The target is a CopG family transcriptional regulator from Actinomycetota.

Target sequence: MEKLEAHSGRTGQSKARVAERLIDEGLQIEEFPGIVFRSGPAGRRAGVAGGPDVWEIVRDLKGSAQEGAPDPIDAVCSVSGLDRSKVELAASYYAACPEDVDERIRTNEEAAVRLRRALGVAPAG

Starting minibinder sequence: MEISKDVPKSFLKEFIELSKLLKEKGLEEIYKNFEEGFNEYVKNRPDWLDVLLDLEKDLSDYKKSQ

Predicted structure:
Amino acid sequence: MEKLEAHSGRTGQSKARVAERLIDEGLQIEEFPGIVFRSGPAGRRAGVAGGPDVWEIVRDLKGSAQEGAPDPIDAVCSVSGLDRSKVELAASYYAACPEDVDERIRTNEEAAVRLRRALGVAPAG
Amino acid sequence: MEISKDVPKSFLKEFIELSKLLKEKGLEEIYKNFEEGFNEYVKNRPDWLDVLLDLEKDLSDYKKSQ
């Protein structure tokens, strides 16, 4: 309860809102052991403990699949050096929560397009 | 970076491509800030989106000053 009041003060959110968020995240962590939630100026995001954010891994998985890799997980592990268990965890989280992860990927792709446009480069290369 | 936390290769490629564009445009100060942001990303894993948004802000501020 003292810790909940401290969180409320730091975030400017009500105690009820902070508690609801922490419960939701705690349930996700129990469902997917090894998932963590990271804060940043762009909001909360799922990550793999000791590894990248989930959306970062999933973007590479999608890229490997689009290149025709017969085993995209193995391809990502080979290129990145990530433990297979971490890549599998990210894929499992993605299967359950695809919209959140896809939105993060889309937001990053849109930012990259804007940057290239600002630097005078056509989006298609 | 030789740390145990690996960086997905797509982010290294994106950093290299954007850095090349910044250097070609003569935007040395903006490039140095972007490089610092990338190094911080590799070391401490801030949100990659924040690195890109910081770059976008630097470019916007530069254009307004011209």
């Amino acid at each position: 309860m003292e810790k909940l009041e401290a969180h409320s003060g730091r975030t400017g959110q009500s105690k009820a809102r902070v508690a609801e968020r922490l419960i939701d995240e705690g349930l996700q962590i129990e469902e997917f052991p090894g998932i963590v939630f990271r804060s940043g100026p762009a909001g909360r995001r799922a990550g793999v403990a000791g590894g990248p954010d989930v959306w970062e891994i999933v973007r590479d998985l999608k890229g490997s699949a689009q290149e025709g890799a017969p085993d995209p997980i193995d391809a990502v592990c080979s290129v990145s050096g990530l433990d297979r268990s971490k890549v599998e965890l990210a894929a499992s989280y993605y299967a359950a929560c695809p919209e959140d992860v896809d939105e993060r990927i889309r937001t990053n792709e849109e930012a990259a397009v804007r940057l290239r446009r600002a630097l005078g480069v056509a989006p298609a290369g | 970076m030789e740390i145990s936390k690996d960086v997905p290769k797509s982010f290294l490629k994106e950093f290299i491509e954007l850095s090349k564009l910044l250097k070609e445009k003569g935007l040395e100060e903006i490039y140095k800030n972007f490089e610092e942001g990338f190094n911080e990303y590799v070391k401490n894993r801030p949100d990659w989106l924040d690195v890109l948004l910081d770059l976008e802000k630097d470019l916007s501020d530069y254009k307004k000053s011209q």

All structures and binding effects described here are computed, not measured.

Introducing S10→Y, Y41→R and D50→W into the binder is predicted to lower binding to the target. Binder S10 hydrogen-bonds to target R59 and D60, whereas the tyrosine bonds to target E56 instead. At position 41, a hydrogen bond to that same glutamate becomes a salt bridge, and W50 rests on target P41 as the aspartate did. The new contacts may not repay those lost, and the starting design remains the current lead.

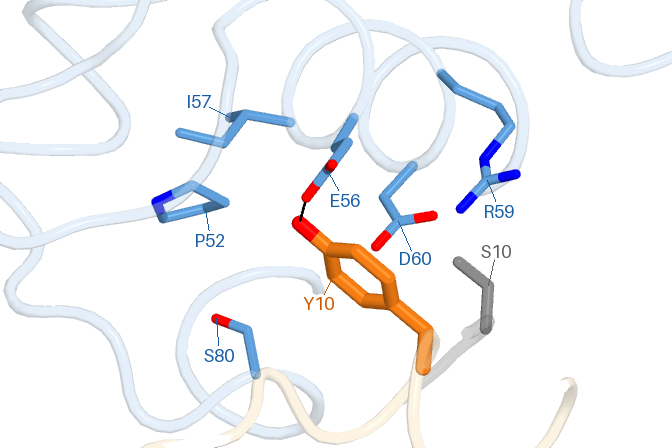
S10→Y near target E56, R59 and D60, with the old side chain gray, the new one orange and target residues blue. The close-ups each come from a single predicted structure, whose polar contacts are dashed; only those that persist from model to model count as bonds in the text.

E14→L, E17→F and L49→Q give a far worse predicted binder. In the current lead, E14 and E17 form salt bridges with target R59 and R116, while L49 lies against target A42, T107 and N108. The candidate cannot be placed reliably, but its hydrophobic replacements for the glutamates offer neither arginine a counter-charge.

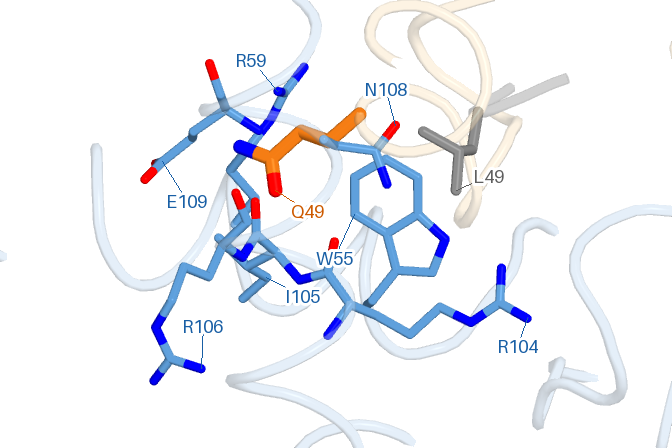
L49→Q, overlaid on the lead's pose, near target W55, R104 and N108.

The predicted affinity conferred by E14→M, L52→I and E56→R falls far below that of the current lead. No dependable binding mode emerges. Plausible costs include losing E14's bridge to target R59, reshaping the leucine that meets target A111 and L115, and putting a positive charge where binder E56 pairs with target R114.

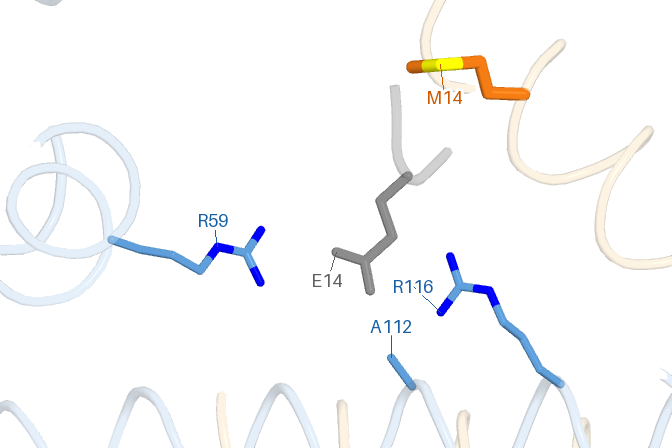
E14→M, overlaid on the lead's pose, with target R59, A112 and R116.

Compared with the current lead, K5→E, F11→A and D50→E are predicted to enhance affinity. Binder F11 lies against target W55, E56 and R59, while alanine only grazes the last two. E5 brushes target S80, G81 and L82, and E50 keeps the contact with target P41. Binder S10 now also packs against target R59, and E14 gains a hydrogen bond to target N108. Removing the ring may let the first helix settle better, though no mutation is tested alone. This candidate becomes the current lead.

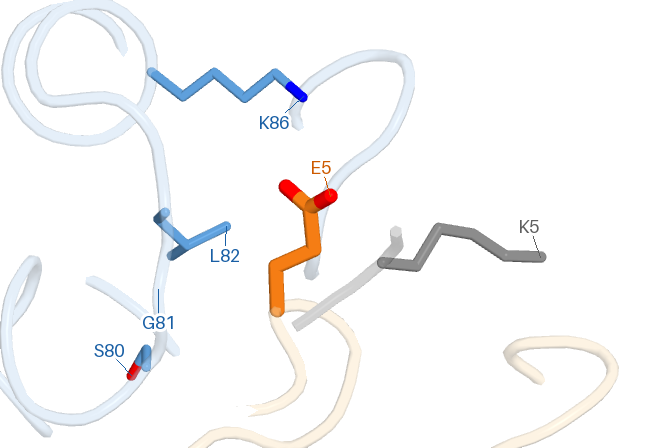
K5→E, with the old binder overlaid on the new pose, near target S80, G81, L82 and K86.

The set I3→M, L21→M and L52→D is expected to underperform the current lead by a wide margin. Binder I3 has no steady partner, but L21 touches target L119 and V121, and L52 touches target A111 and L115. The new arrangement is uncertain, though burying an aspartate against nonpolar side chains is a likely penalty.

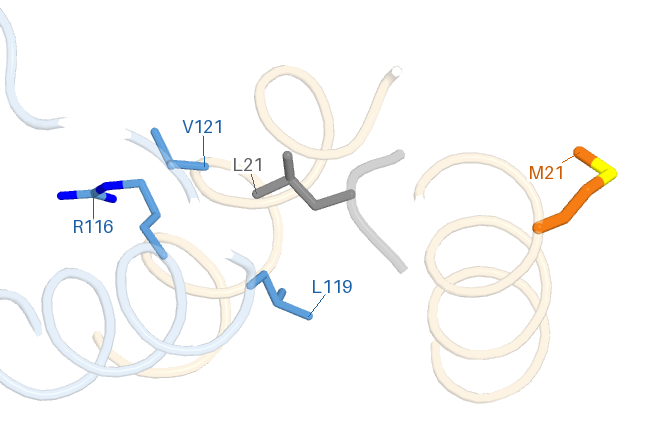
L21→M, overlaid on the lead's pose, with target R116, L119 and V121.

With E5→R, L52→Q and L53→W, computed binding comes out much weaker than for the current lead. Binder E5 and L53 only skim the target, so suspicion falls on the polar glutamine replacing L52 beside target A111 and L115. Without a trustworthy structure, the charge reversal and the bulky tryptophan remain possible causes too.

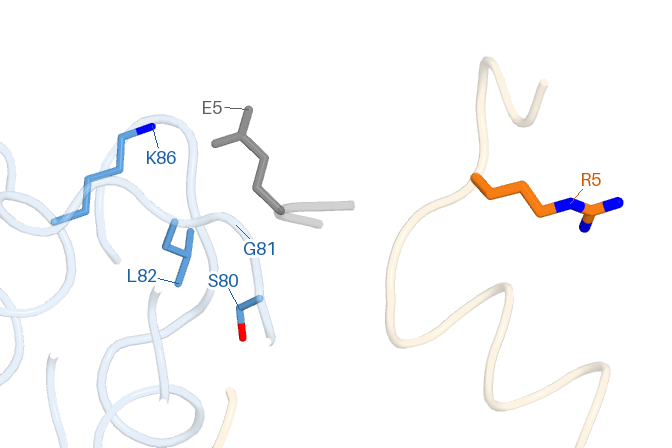
E5→R, overlaid on the lead's pose, near target S80, L82 and K86.

Introducing L18→F, W48→N and L52→N is predicted to lower binding sharply. All three positions make hydrophobic contacts: L18 and L52 with target L115, and W48 with target W55. Phenylalanine preserves that character, but two small polar asparagines probably strip much of the third helix's packing surface. The candidate finds no clear placement.

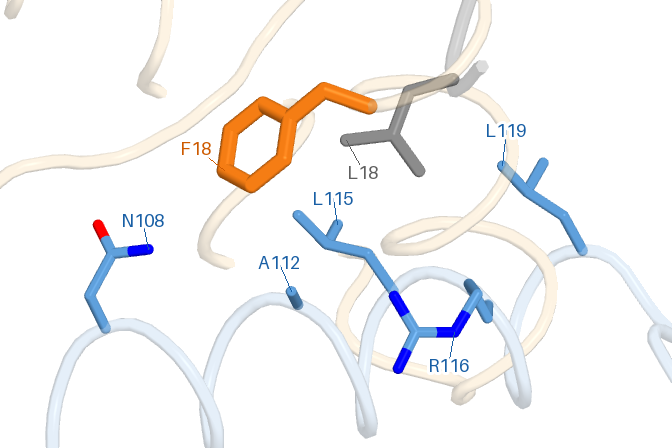
L18→F, overlaid on the lead's pose, with target A112, L115 and R116.

E17→Q and L27→N make a much poorer binder in the prediction. Glutamine keeps the size of E17 but lacks the charge that pairs with target R116, while L27, in a binder loop, only grazes target L119. The lost salt bridge is the simplest explanation, although the complex is unresolved and L27 could also support the binder's fold.

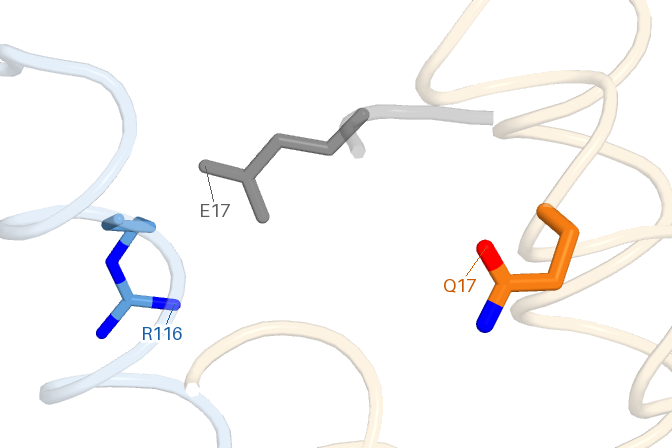
E17→Q, overlaid on the lead's pose, beside target R116.

The modelled affinity conferred by E14→K, L21→I and L52→E trails far behind that of the current lead. Lysine would face target R59 with a like charge, glutamate would meet nonpolar target A111 and L115, and isoleucine would alter the fit against target L119. These are inferences from the lead, since the candidate has no reliable pose.

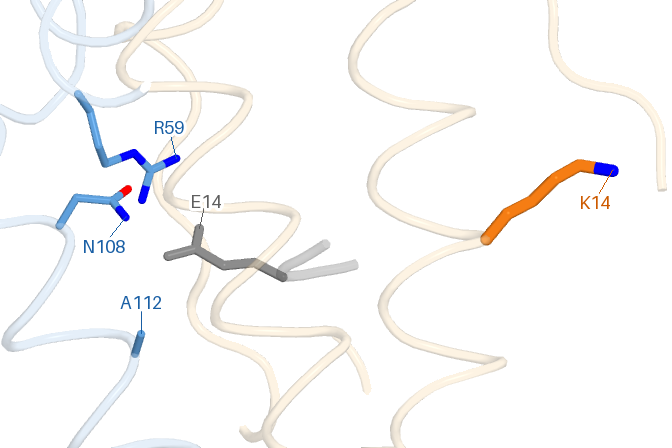
E14→K, overlaid on the lead's pose, with target R59, N108 and A112.

Relative to the current lead, S10→A and E14→S are predicted to reduce affinity greatly. Alanine lacks the hydroxyl that bonds to target D60. Serine at position 14 is uncharged and probably too short to replace the glutamate's links to target R59 and N108. How this candidate would sit is unclear.

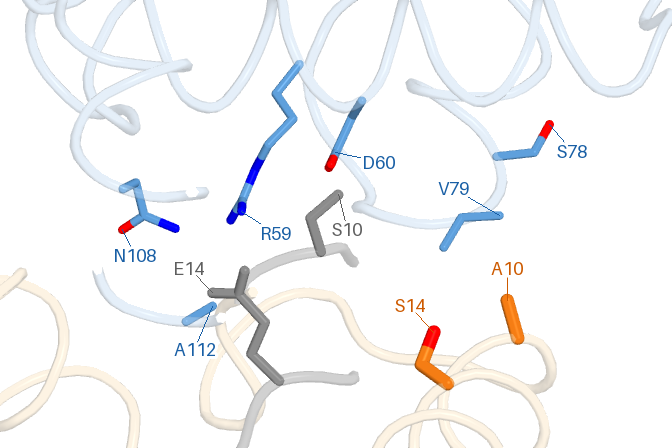
S10→A and E14→S, overlaid on the lead's pose, with target R59, D60 and N108.

The combination P8→H, E14→H and Y41→H is expected to fall well short of the current lead. Binder P8 nestles against target P52 and E56, and Y41 hydrogen-bonds to that glutamate. Histidine, mostly neutral, is also a poor substitute for E14 opposite target R59. With no credible complex, these possible losses cannot be separated.

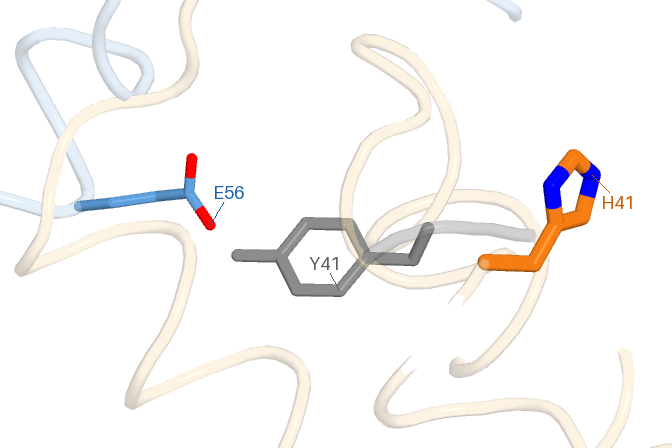
Y41→H, overlaid on the lead's pose, beside target E56.

With S10→M and L59→I, predicted binding comes out stronger than for the current lead. Methionine keeps the packing against target R59 and the backbone hydrogen bond to target D60, while giving up serine's side-chain bond. I59 meets target L119 as leucine did, and binder E14 loses its bond to target N108. The contacts do not explain the gain, but they suggest that both lost hydrogen bonds are dispensable. Both mutations are carried forward.

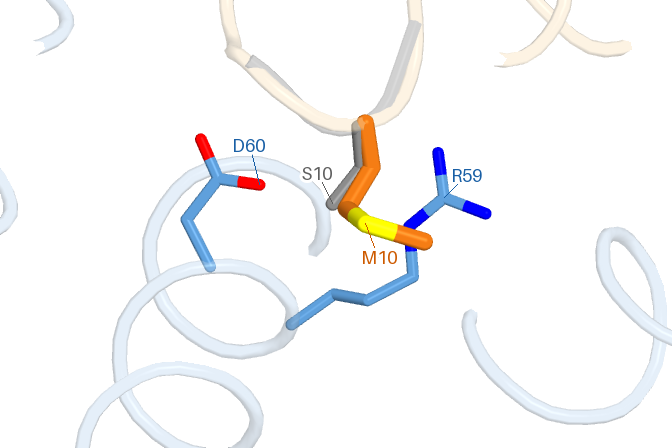
S10→M beside target R59 and D60.

Introducing D6→G, L18→F and P46→V is predicted to raise binding. Where L18 touches only target L115, the larger ring spreads across target A112, L115 and R116, and binder E17 adds packing against that arginine. G6 gives up a contact with target L82, and position 46 still only brushes target R45. F18 is the likeliest contributor, which would suggest that its earlier poor showing came from the accompanying asparagines. All three mutations join the current lead.

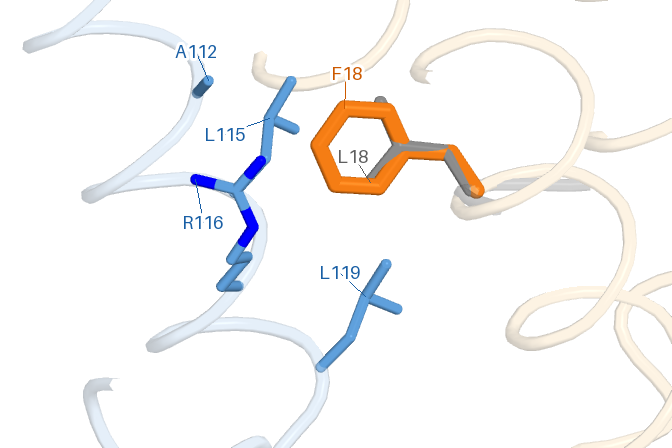
L18→F with target A112, L115, R116 and L119.

A11→I, K25→Q and D47→S bring essentially no change in predicted binding. I11 packs against target E56, and Q25 swaps packing on target L119 for a bond to its backbone. S47 replaces a like-charge approach to target D53 with a hydrogen bond, but forfeits a salt bridge with target R45. Binder L49 and E50 gain contact with target A42, while binder R45 loses its contacts with target R38 and R45. Gains and losses appear to cancel, and the current lead stays.

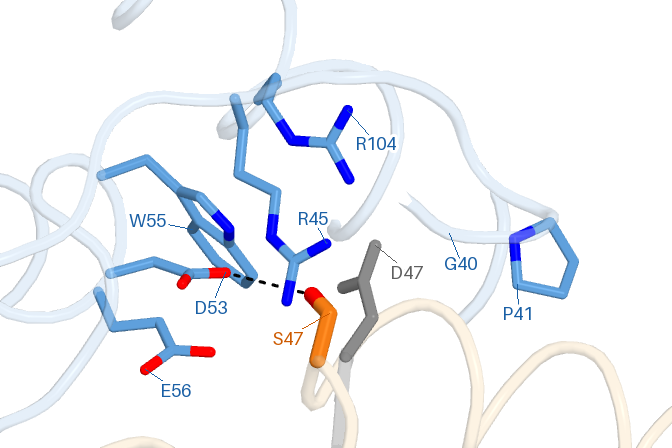
D47→S near target P41, R45 and D53.

The computed affinity conferred by G6→F, L49→G and L55→E lies far below that of the current lead. Glycine removes the side chain that meets target P41 and T107 and may loosen the third helix, while E55 would bring a charge against target L115. Position 6 also gains bulk near target S80, but no convincing complex emerges to show its effect.

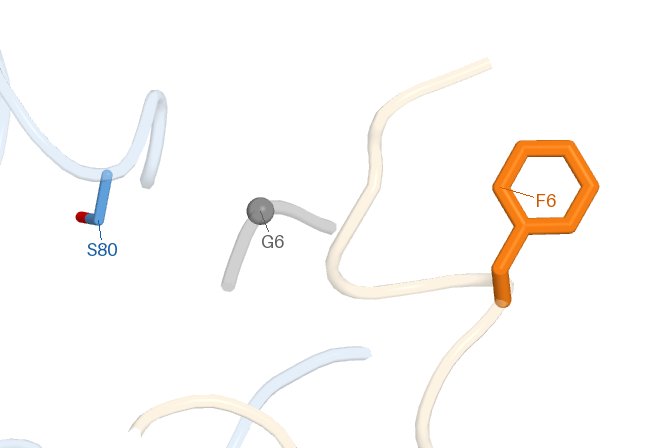
G6→F, overlaid on the lead's pose, near target S80.

Against the current lead, E2→H, R45→Y and L55→H are predicted to cut affinity steeply. Binder E2 has no steady contact, but binder R45 lies along target R38, G51 and P52 and hydrogen-bonds to the G51 backbone. Tyrosine may not reproduce that fit, and histidine probably suits target L115 less well than leucine does. The candidate's placement is uncertain.

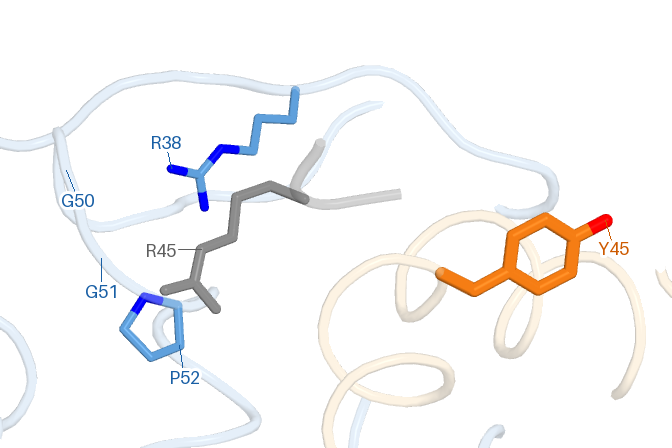
R45→Y, overlaid on the lead's pose, with target R38, G51 and P52.

With E5→A, V7→A and R45→A, modelled binding comes out far weaker than for the current lead. Binder E5 sits near the like-charged target D83 and V7 hardly reaches target S80, so neither seems a major loss. Although no firm pose is available, truncating binder R45 is the likelier cause, since alanine can supply neither its reach nor its bond to target G51.

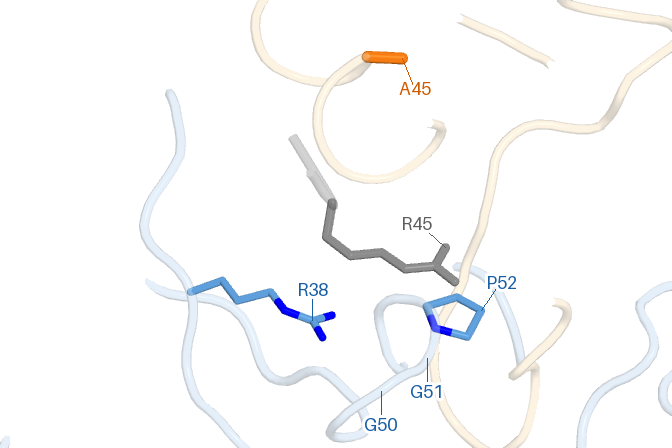
R45→A, overlaid on the lead's pose, with target R38, G51 and P52.

The best design carries K5→E, D6→G, S10→M, F11→A, L18→F, P46→V, D50→E and L59→I. It is predicted to bind far better than the starting design, through a confidently modelled interface.

Final sequence: MEISEGVPKMALKEFIEFSKLLKEKGLEEIYKNFEEGFNEYVKNRVDWLEVLLDLEKDISDYKKSQ

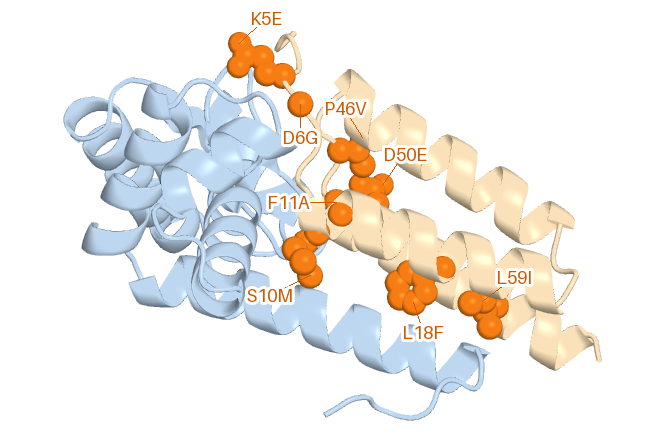
The final complex, with the target pale blue, the binder pale orange and side chains that differ from the start as orange spheres.

The predictions favor a binder that covers the target helix bearing A111, A112, L115 and L119 with hydrophobic side chains: an aromatic ring at binder position 18, leucines at 21, 52 and 55, and isoleucine at 59. Around that patch they favor glutamates, with binder E14, E17 and E56 pairing with target R59, R116 and R114 respectively. Further along, binder W48 and L49 cover target W55 and P41, binder Y41 bonds to target E56, and binder R45 reaches the backbone of target G51. Methionine suits binder position 10, and position 11 needs no large ring.

The changes to avoid are removing the charge at binder positions 14 or 17, replacing binder R45 or L52, and putting polar residues or glycine on the third helix's hydrophobic face. Every candidate combines mutations, so these preferences are inferred, and they are best supported at binder E14 and L52, where varied replacements all accompany large predicted losses.